# Designing a minibinder against a Rhodospirillales nuclease

The surface to be covered on this Rhodospirillales nuclease is a patch of β-strands and the loops around them, and the minibinder is 78 residues long. None of these binders has been made or tested, so every structure and outcome here is a computed prediction.

Target: MRYKTLHTSFTLGAVLLLLSATPSLSNGLSVPADVIAIYESDTVLVDAYPWPGMTLRVVVRLASLDVPRTPGQCQAESKRAAAARRFTERRIGSLISLNGVRDGDDAGSVRANISTQEGMDLAQLLIQSNFARPHDGGESKGWCRN

Starting binder: QRSREEMAETKAAFLNALAADSGDEVDDGGDSAALSEEQLDRLMKYAIARGNFTLDLTDVTDSRELDEKIEAFLDEVE

This is the structural model for those sequences.
């Protein structure tokens, strides 16, 4: 007695492993972080999570911004700095992403771009709200002219 | 598993930023890089085996201070 034995073995198409849909994993060198404190509108203390189980507590400063400082060189600057800091307190949220992390200017700090949990760039929010100006290496116009 | 490379790249970028500019003081087999491969391995084994830990790096100014702080932490917990 003969019968046709069909060996259906064509799972070759199941080589989905080669999807190459490897999402360009390394392009987003982002580090999740929790915001611990806000020092100035552009300067925050965070707990960063570069690796599961590891927390690094560091100061993060936004790159390439000119912001009013506390204390200011005049009362107008000091008031603008306080308002800018409150803006950051309201907009940054508790969970952020650090992108483009690089050398900081001061001990225990790094420079980075900050994305809020909603995906908004904090530096751009500050600029759009007139709490910051882009810093291109030129002299600051200051914050005392109103 | 598939995030292993991503986590290693993220960790290297962050620690390099804190300790030294782009590894300019890395002497490829040396121990004076931002973090030695041996120190990284010990920290990862500790995180995997013992759970979460926090390192406060707000007072670190260079790769030497980073190295000393990591060794002090490892000596304390090992």
């Amino acid at each position: 007695m003969r019968y046709k034995t069909l060996h259906t073995s064509f799972t070759l198409g199941a080589v989905l492993l080669l999807l190459s849909a490897t999402p360009s994993l390394s392009n987003g060198l982002s580090v999740p972080a929790d915001v611990i404190a806000i020092y100035e509108s552009d300067t925050v203390l965070v707990d960063a999570y570069p690796w599961p189980g590891m927390t690094l507590r560091v100061v993060v400063r936004l790159a390439s911004l000119d912001v009013p400082r506390t204390p200011g060189q005049c009362q107008a600057e000091s008031k603008r700095a306080a308002a800018a800091r409150r803006f950051t307190e309201r907009r940054i949220g508790s969970l952020i992403s650090l992108n483009g992390v690089r050398d900081g200017d001061d001990a225990g700090s790094v420079r980075a771009n900050i994305s809020t949990q909603e995906g908004m760039d904090l530096a751009q929010l500050l600029i759009q709200s007139n709490f910051a100006r882009p810093h291109d290496g030129g002299e600051s116009k200051g914050w005392c002219r109103n | 598993q598939r995030s292993r490379e991503e986590m290693a790249e993220t960790k290297a970028a962050f620690l390099n930023a804190l300790a030294a500019d782009s590894g300019d003081e890395v002497d490829d087999g040396g121990d004076s890089a931002a973090l030695s491969e041996e120190q990284l391995d010990r920290l990862m084994k500790y995180a995997i085996a013992r759970g979460n830990f926090t390192l406060d790096l707000t007072d670190v100014t260079d790769s030497r201070e980073l190295d000393e702080k990591i060794e002090a932490f490892l000596d304390e917990v090992e």

Each variant is built from the current lead and compared with it. The first lead is the starting binder, which cannot be placed reliably on the target. Residues belong to the binder unless marked as the target's.

## The loop after the binder's strand

The E9L+G51A+L57M variant's predicted grip on the target is looser than before. Position 9 is in helix 1 and the other two are in loops. Neither design docks convincingly, so contacts cannot explain the loss, and the starting binder stays.

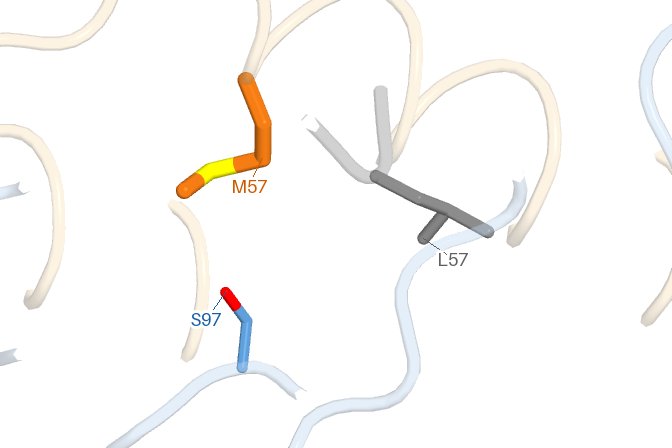
L57M near target S97, with the old binder laid onto the new pose (in close-ups, the old side chain is gray, the new one orange and target residues blue). Dashes in these pictures mark polar contacts in a single prediction; a bond that most other predictions lack is treated as absent in the text.

Modelling L57F suggests better binding, and this variant becomes the current lead. The binder now has a defined pose, with F57 resting on target L56 and V58 and forming a backbone hydrogen bond with target R57. A broad ring probably covers this hydrophobic patch better than leucine does.

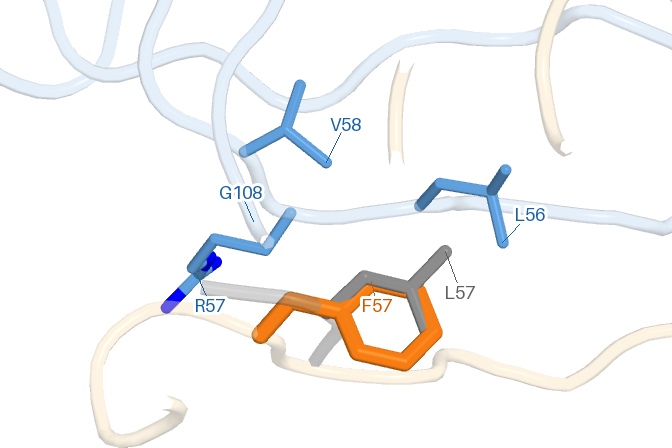
L57F beside target L56, R57, V58 and G108.

F57H is classed as strongly affinity-reducing in the prediction. The pose becomes uncertain again, so F57 stays. Histidine keeps a ring, but a smaller, polar one that presumably suits target L56 and V58 poorly.

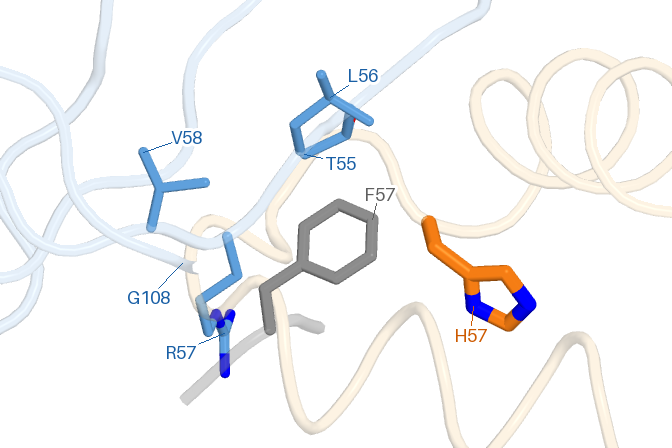
F57H laid onto the earlier pose, with target T55, L56, R57, V58 and G108.

## Target W51 and the adjoining strand

With G51N, the computed grip is about as tight as before. Glycine and asparagine in this loop both only graze target G53, so the added amide appears to have little to do. The lead keeps G51.

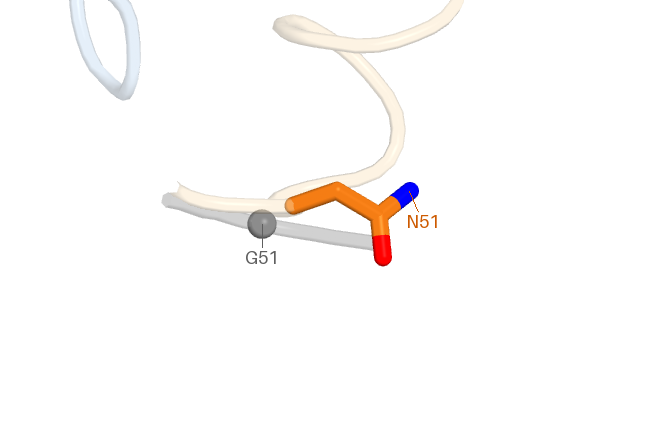
G51N, with no target residue close enough to draw.

The prediction for K11M points to much better binding, making it the current lead. In helix 1, lysine lies against target W51, whereas methionine settles on target M54. A flexible, uncharged side chain plausibly fits these nonpolar surroundings without the cost of partly burying a charge.

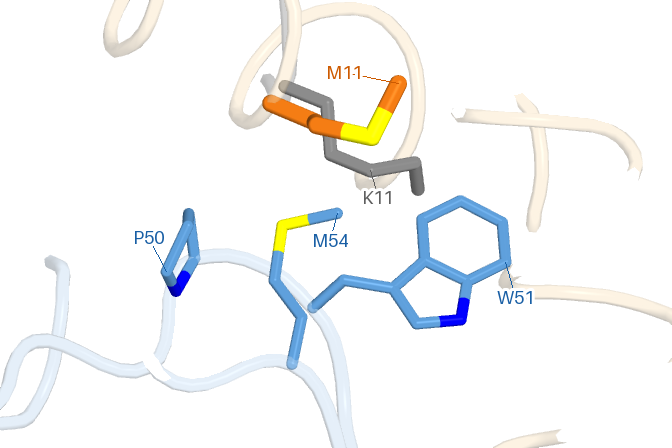
K11M among target P50, W51 and M54.

F53E falls among the changes predicted to reduce affinity sharply. In the binder's strand, F53 contacts target M54 and forms backbone hydrogen bonds with target G53 and T55. Glutamate keeps only the bond to target T55. Elsewhere, A47 moves from target W51 to M54, M11 reaches target W51 and A13 meets target L29. These shifts apparently cannot offset weaker strand pairing and a charge in place of a ring.

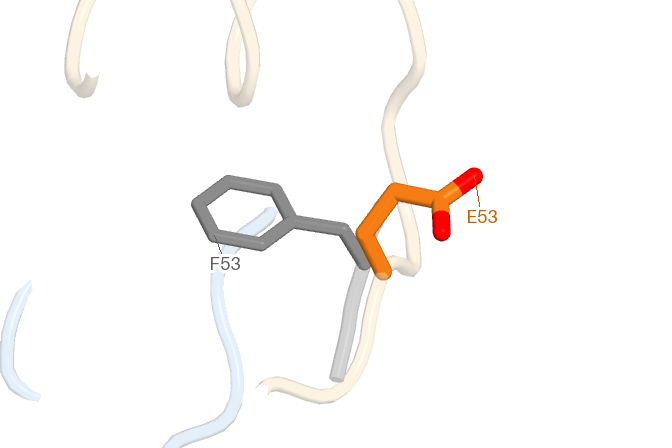
F53E, with the old binder laid onto the new pose and no target residue near enough to draw.

The F57I variant's modelled hold is far looser. The defined pose, with its ring over target L56 and V58, is lost. Isoleucine is hydrophobic, as is the original leucine, so together with the histidine result this suggests that the site needs a side chain that is both flat and nonpolar.

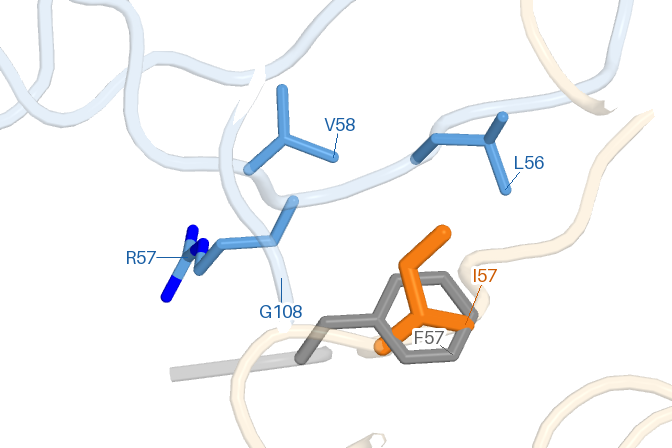
F57I beside target L56, R57, V58 and G108.

Modelling M7V+V26A+L55M suggests much poorer binding. In helix 1, M7 spans target W51 and P52, while the shorter valine reaches only the tryptophan. In the strand, M55 keeps the backbone bonds to target T55 and R57 but loses leucine's contact with target L56. Loop position 26 has no lasting contact either way. Either packing loss could matter, and this variant cannot separate them.

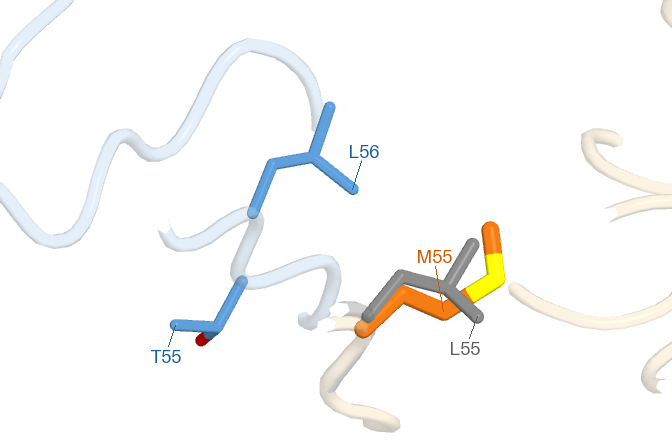
L55M beside target T55 and L56.

## Helix 1, the strand and the rim

A17S comes out as affinity-neutral in the prediction, and the lead is unchanged. Both alanine and serine at this helix 1 position sit against target R102, so the hydroxyl seems to fit without adding anything.

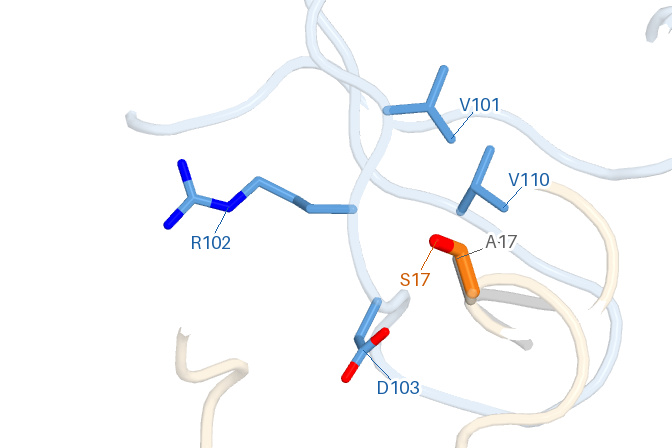
A17S with target V101, R102, D103 and V110.

The T54L variant's expected grip is hardly tighter or looser. Leucine lies on target T55 just as threonine does, and R4 picks up target W51. Extra hydrophobic bulk at this strand position brings no evident benefit, so T54 stays.

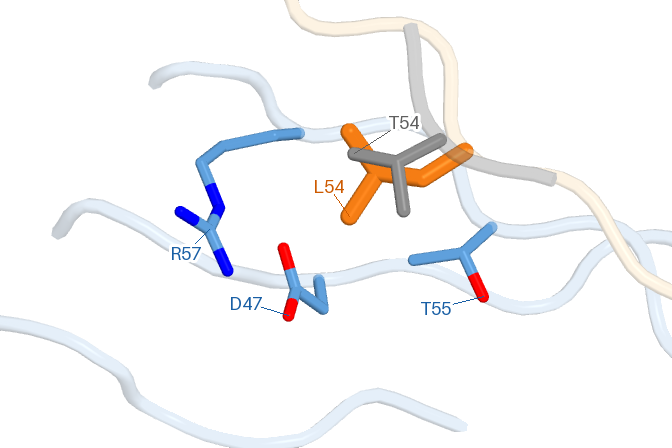
T54L with target D47, T55 and R57.

The calculation for D62A suggests essentially unchanged binding. Either residue in this loop only brushes target A107, although V60 now rests against it. The carboxylate looks dispensable, but the change is not carried forward.

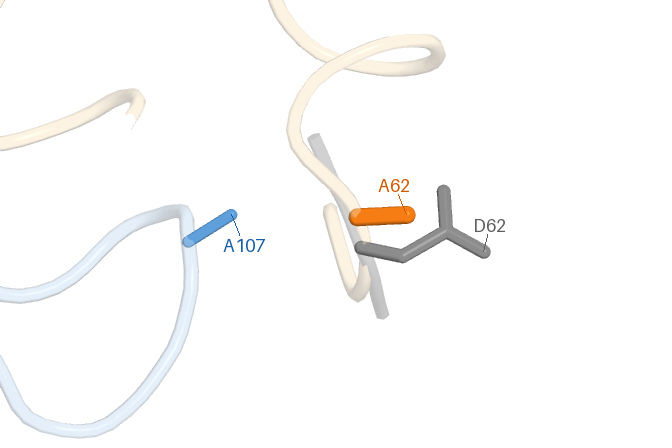
D62A near target A107.

E9Y+A17M+L55F is predicted to be strongly affinity-reducing. In the lead, E9 has no persistent target contact, A17 meets target R102, and L55 pairs with the target strand while touching its L56. The variant has no reliable placement at all. Crowding at 17 or 55 is a reasonable guess, but neither change is isolated.

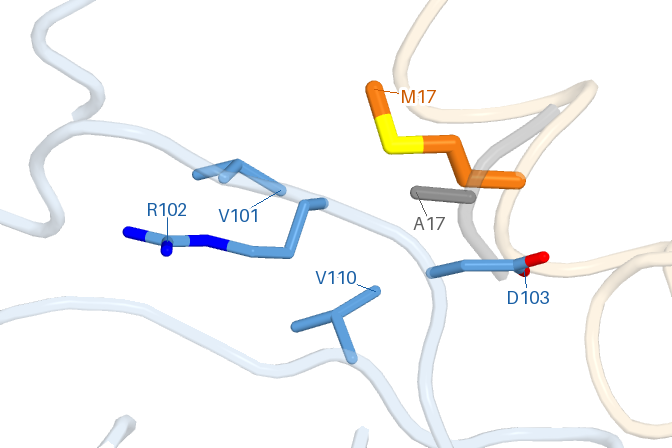
A17M with target V101, R102, D103 and V110.

With L18M+A47S+F53H, the computed grip is much looser. In helix 1, M18 keeps target V58 and G108, including the backbone bond, but gives up leucine's contacts with target S109 and V110. H53 preserves the strand pairing but loses target M54. In helix 2, S47 stays on target W51, hydrogen-bonds to it and adds target M54.

Around these changes, M11 and L55 gain contacts while M7, F14 and L15 lose some. Poorer hydrophobic fit at 18 and 53 may outweigh the gains, though no single change can be blamed.

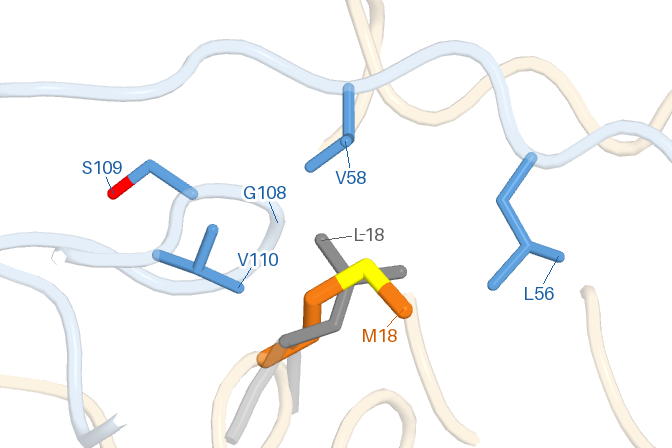
L18M among target L56, V58, G108, S109 and V110.

Modelling R2A+A17G+V60F indicates far poorer binding. In helix 1, R2's hydrogen bond to the backbone of target S30 gives way to an alanine contact with target L29, and G17 gains a backbone bond to target G104. The loop's F60 lies on target A107 and G108, which valine only skims, while A47 loses target W51. The lost arginine bond or glycine's tendency to loosen helices could be responsible, but the contacts do not settle it.

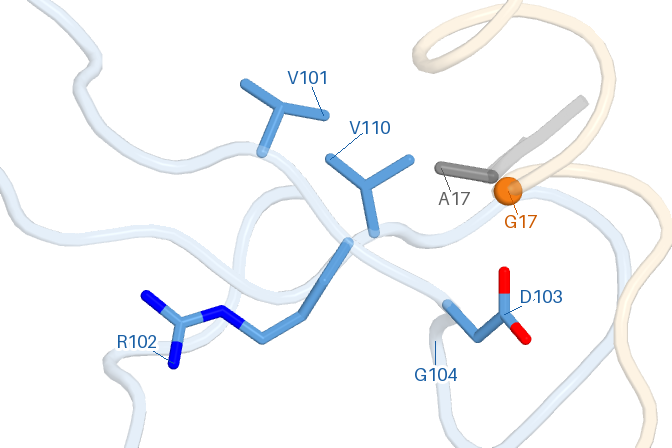
A17G with target V101, R102, D103, G104 and V110.

A13N+A17S+A20P is classed as affinity-enhancing in the prediction and becomes the current lead. In helix 1, N13 hydrogen-bonds to the backbone of target V101, where alanine has no stable contact. S17 keeps target R102 and adds target V110 and a backbone bond to target G104. In the following loop, P20 keeps target D103 and gains target D106, but loses alanine's backbone bond to target A107.

Further away, R4 and M11 gain target W51, F57 gains target G108, and L15 leaves target L56. Since A17S alone is neutral, the benefit probably needs N13's hydrogen bond, P20's stiffening of the loop, or a combination that may include serine.

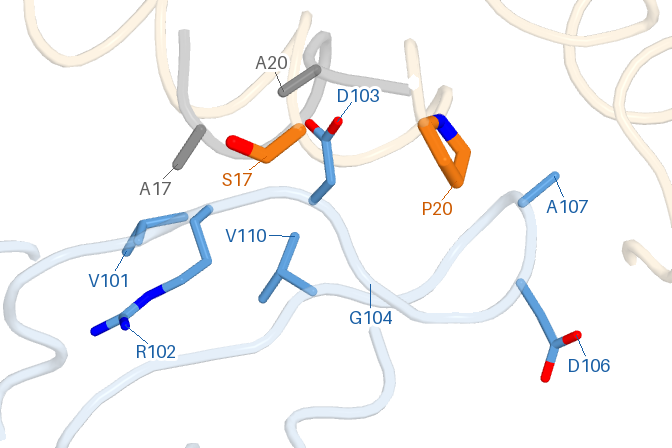
A17S+A20P with target V101, R102, D103, G104, D106, A107 and V110.

## Outlying helix positions and the paired strands

The V77P variant's predicted hold is looser. Neither residue, at the end of helix 3, makes lasting contact with the target, so the effect is presumably indirect, perhaps through proline disturbing the helix. Target W51 loses R4, M11 and its hydrogen bond to the A47 backbone, while gaining M44, and L15 regains target L56. V77 stays.

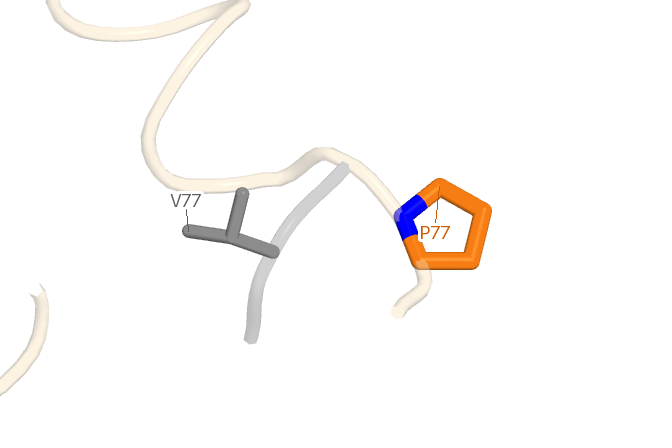
V77P, with the old binder laid onto the new pose and no target residue within drawing range.

Modelling N16Y suggests little change in binding. Asparagine in helix 1 scarcely reaches target D103, whereas tyrosine lies against target Y3 and K4. The target's N-terminus may be too mobile to reward that contact, and the lead keeps N16.

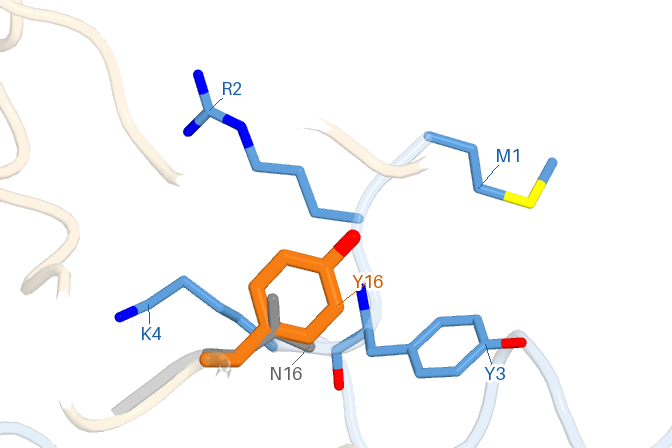
N16Y with target M1, R2, Y3 and K4, the old binder laid onto the new pose.

L55Y is computed to be strongly affinity-reducing. The backbone bonds to target T55 and R57 survive, but the contact with target L56 goes, as it does with methionine. F57 also loses target G108, T58 loses target L45, and A47 loses its bond to target W51, which M44 now touches. A bulky, polar-tipped ring probably fits badly where leucine sits, shifting its neighbours.

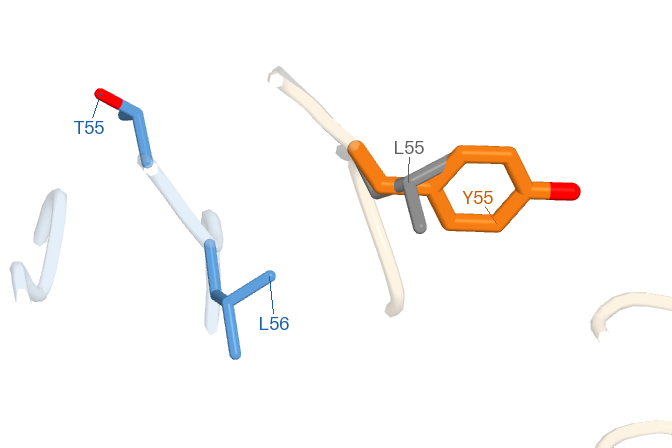
L55Y beside target T55 and L56.

## The whole interface

The best design is K11M+A13N+A17S+A20P+L57F. It has a confidently modelled interface and is predicted to bind far better than the starting binder.

Final binder: QRSREEMAETMANFLNSLAPDSGDEVDDGGDSAALSEEQLDRLMKYAIARGNFTLDFTDVTDSRELDEKIEAFLDEVE

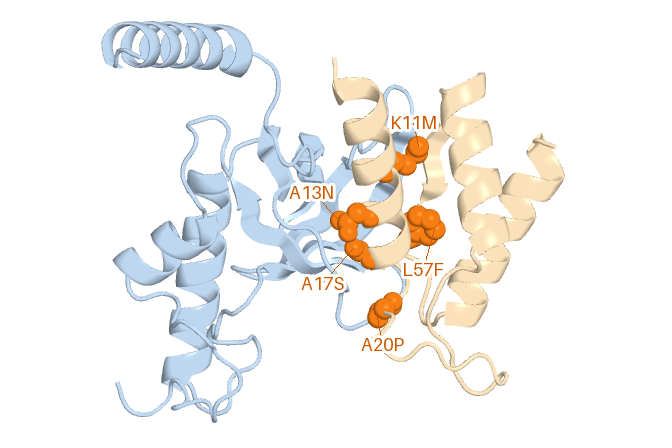
The final complex, with the target pale blue, the binder pale orange and side chains that differ from the start as orange spheres.

The predictions favor a binder that pairs its backbone with target G53, T55 and R57 and supports that pairing with well-fitted hydrophobic side chains: phenylalanine at 53, leucine at 55 and phenylalanine at 57. Backbone bonds alone appear insufficient, since they persist in several much poorer variants.

On helix 1, they favor methionine over lysine at 11, beside target W51 and M54. M7 and L18 look worth keeping, although they are only changed alongside other residues. F14 sits in a broad hydrophobic patch that includes target V31, L56, L98 and V110, but no variant tests it. Toward the target loop from V101 to G108, the favored set is asparagine at 13, a small residue at 17 and proline at 20.

The changes tried at 16, 51, 54 and 62 make little predicted difference. What to avoid, by these predictions, is charge at 53, tyrosine at 55, polar or aliphatic replacements for F57, and proline at 77.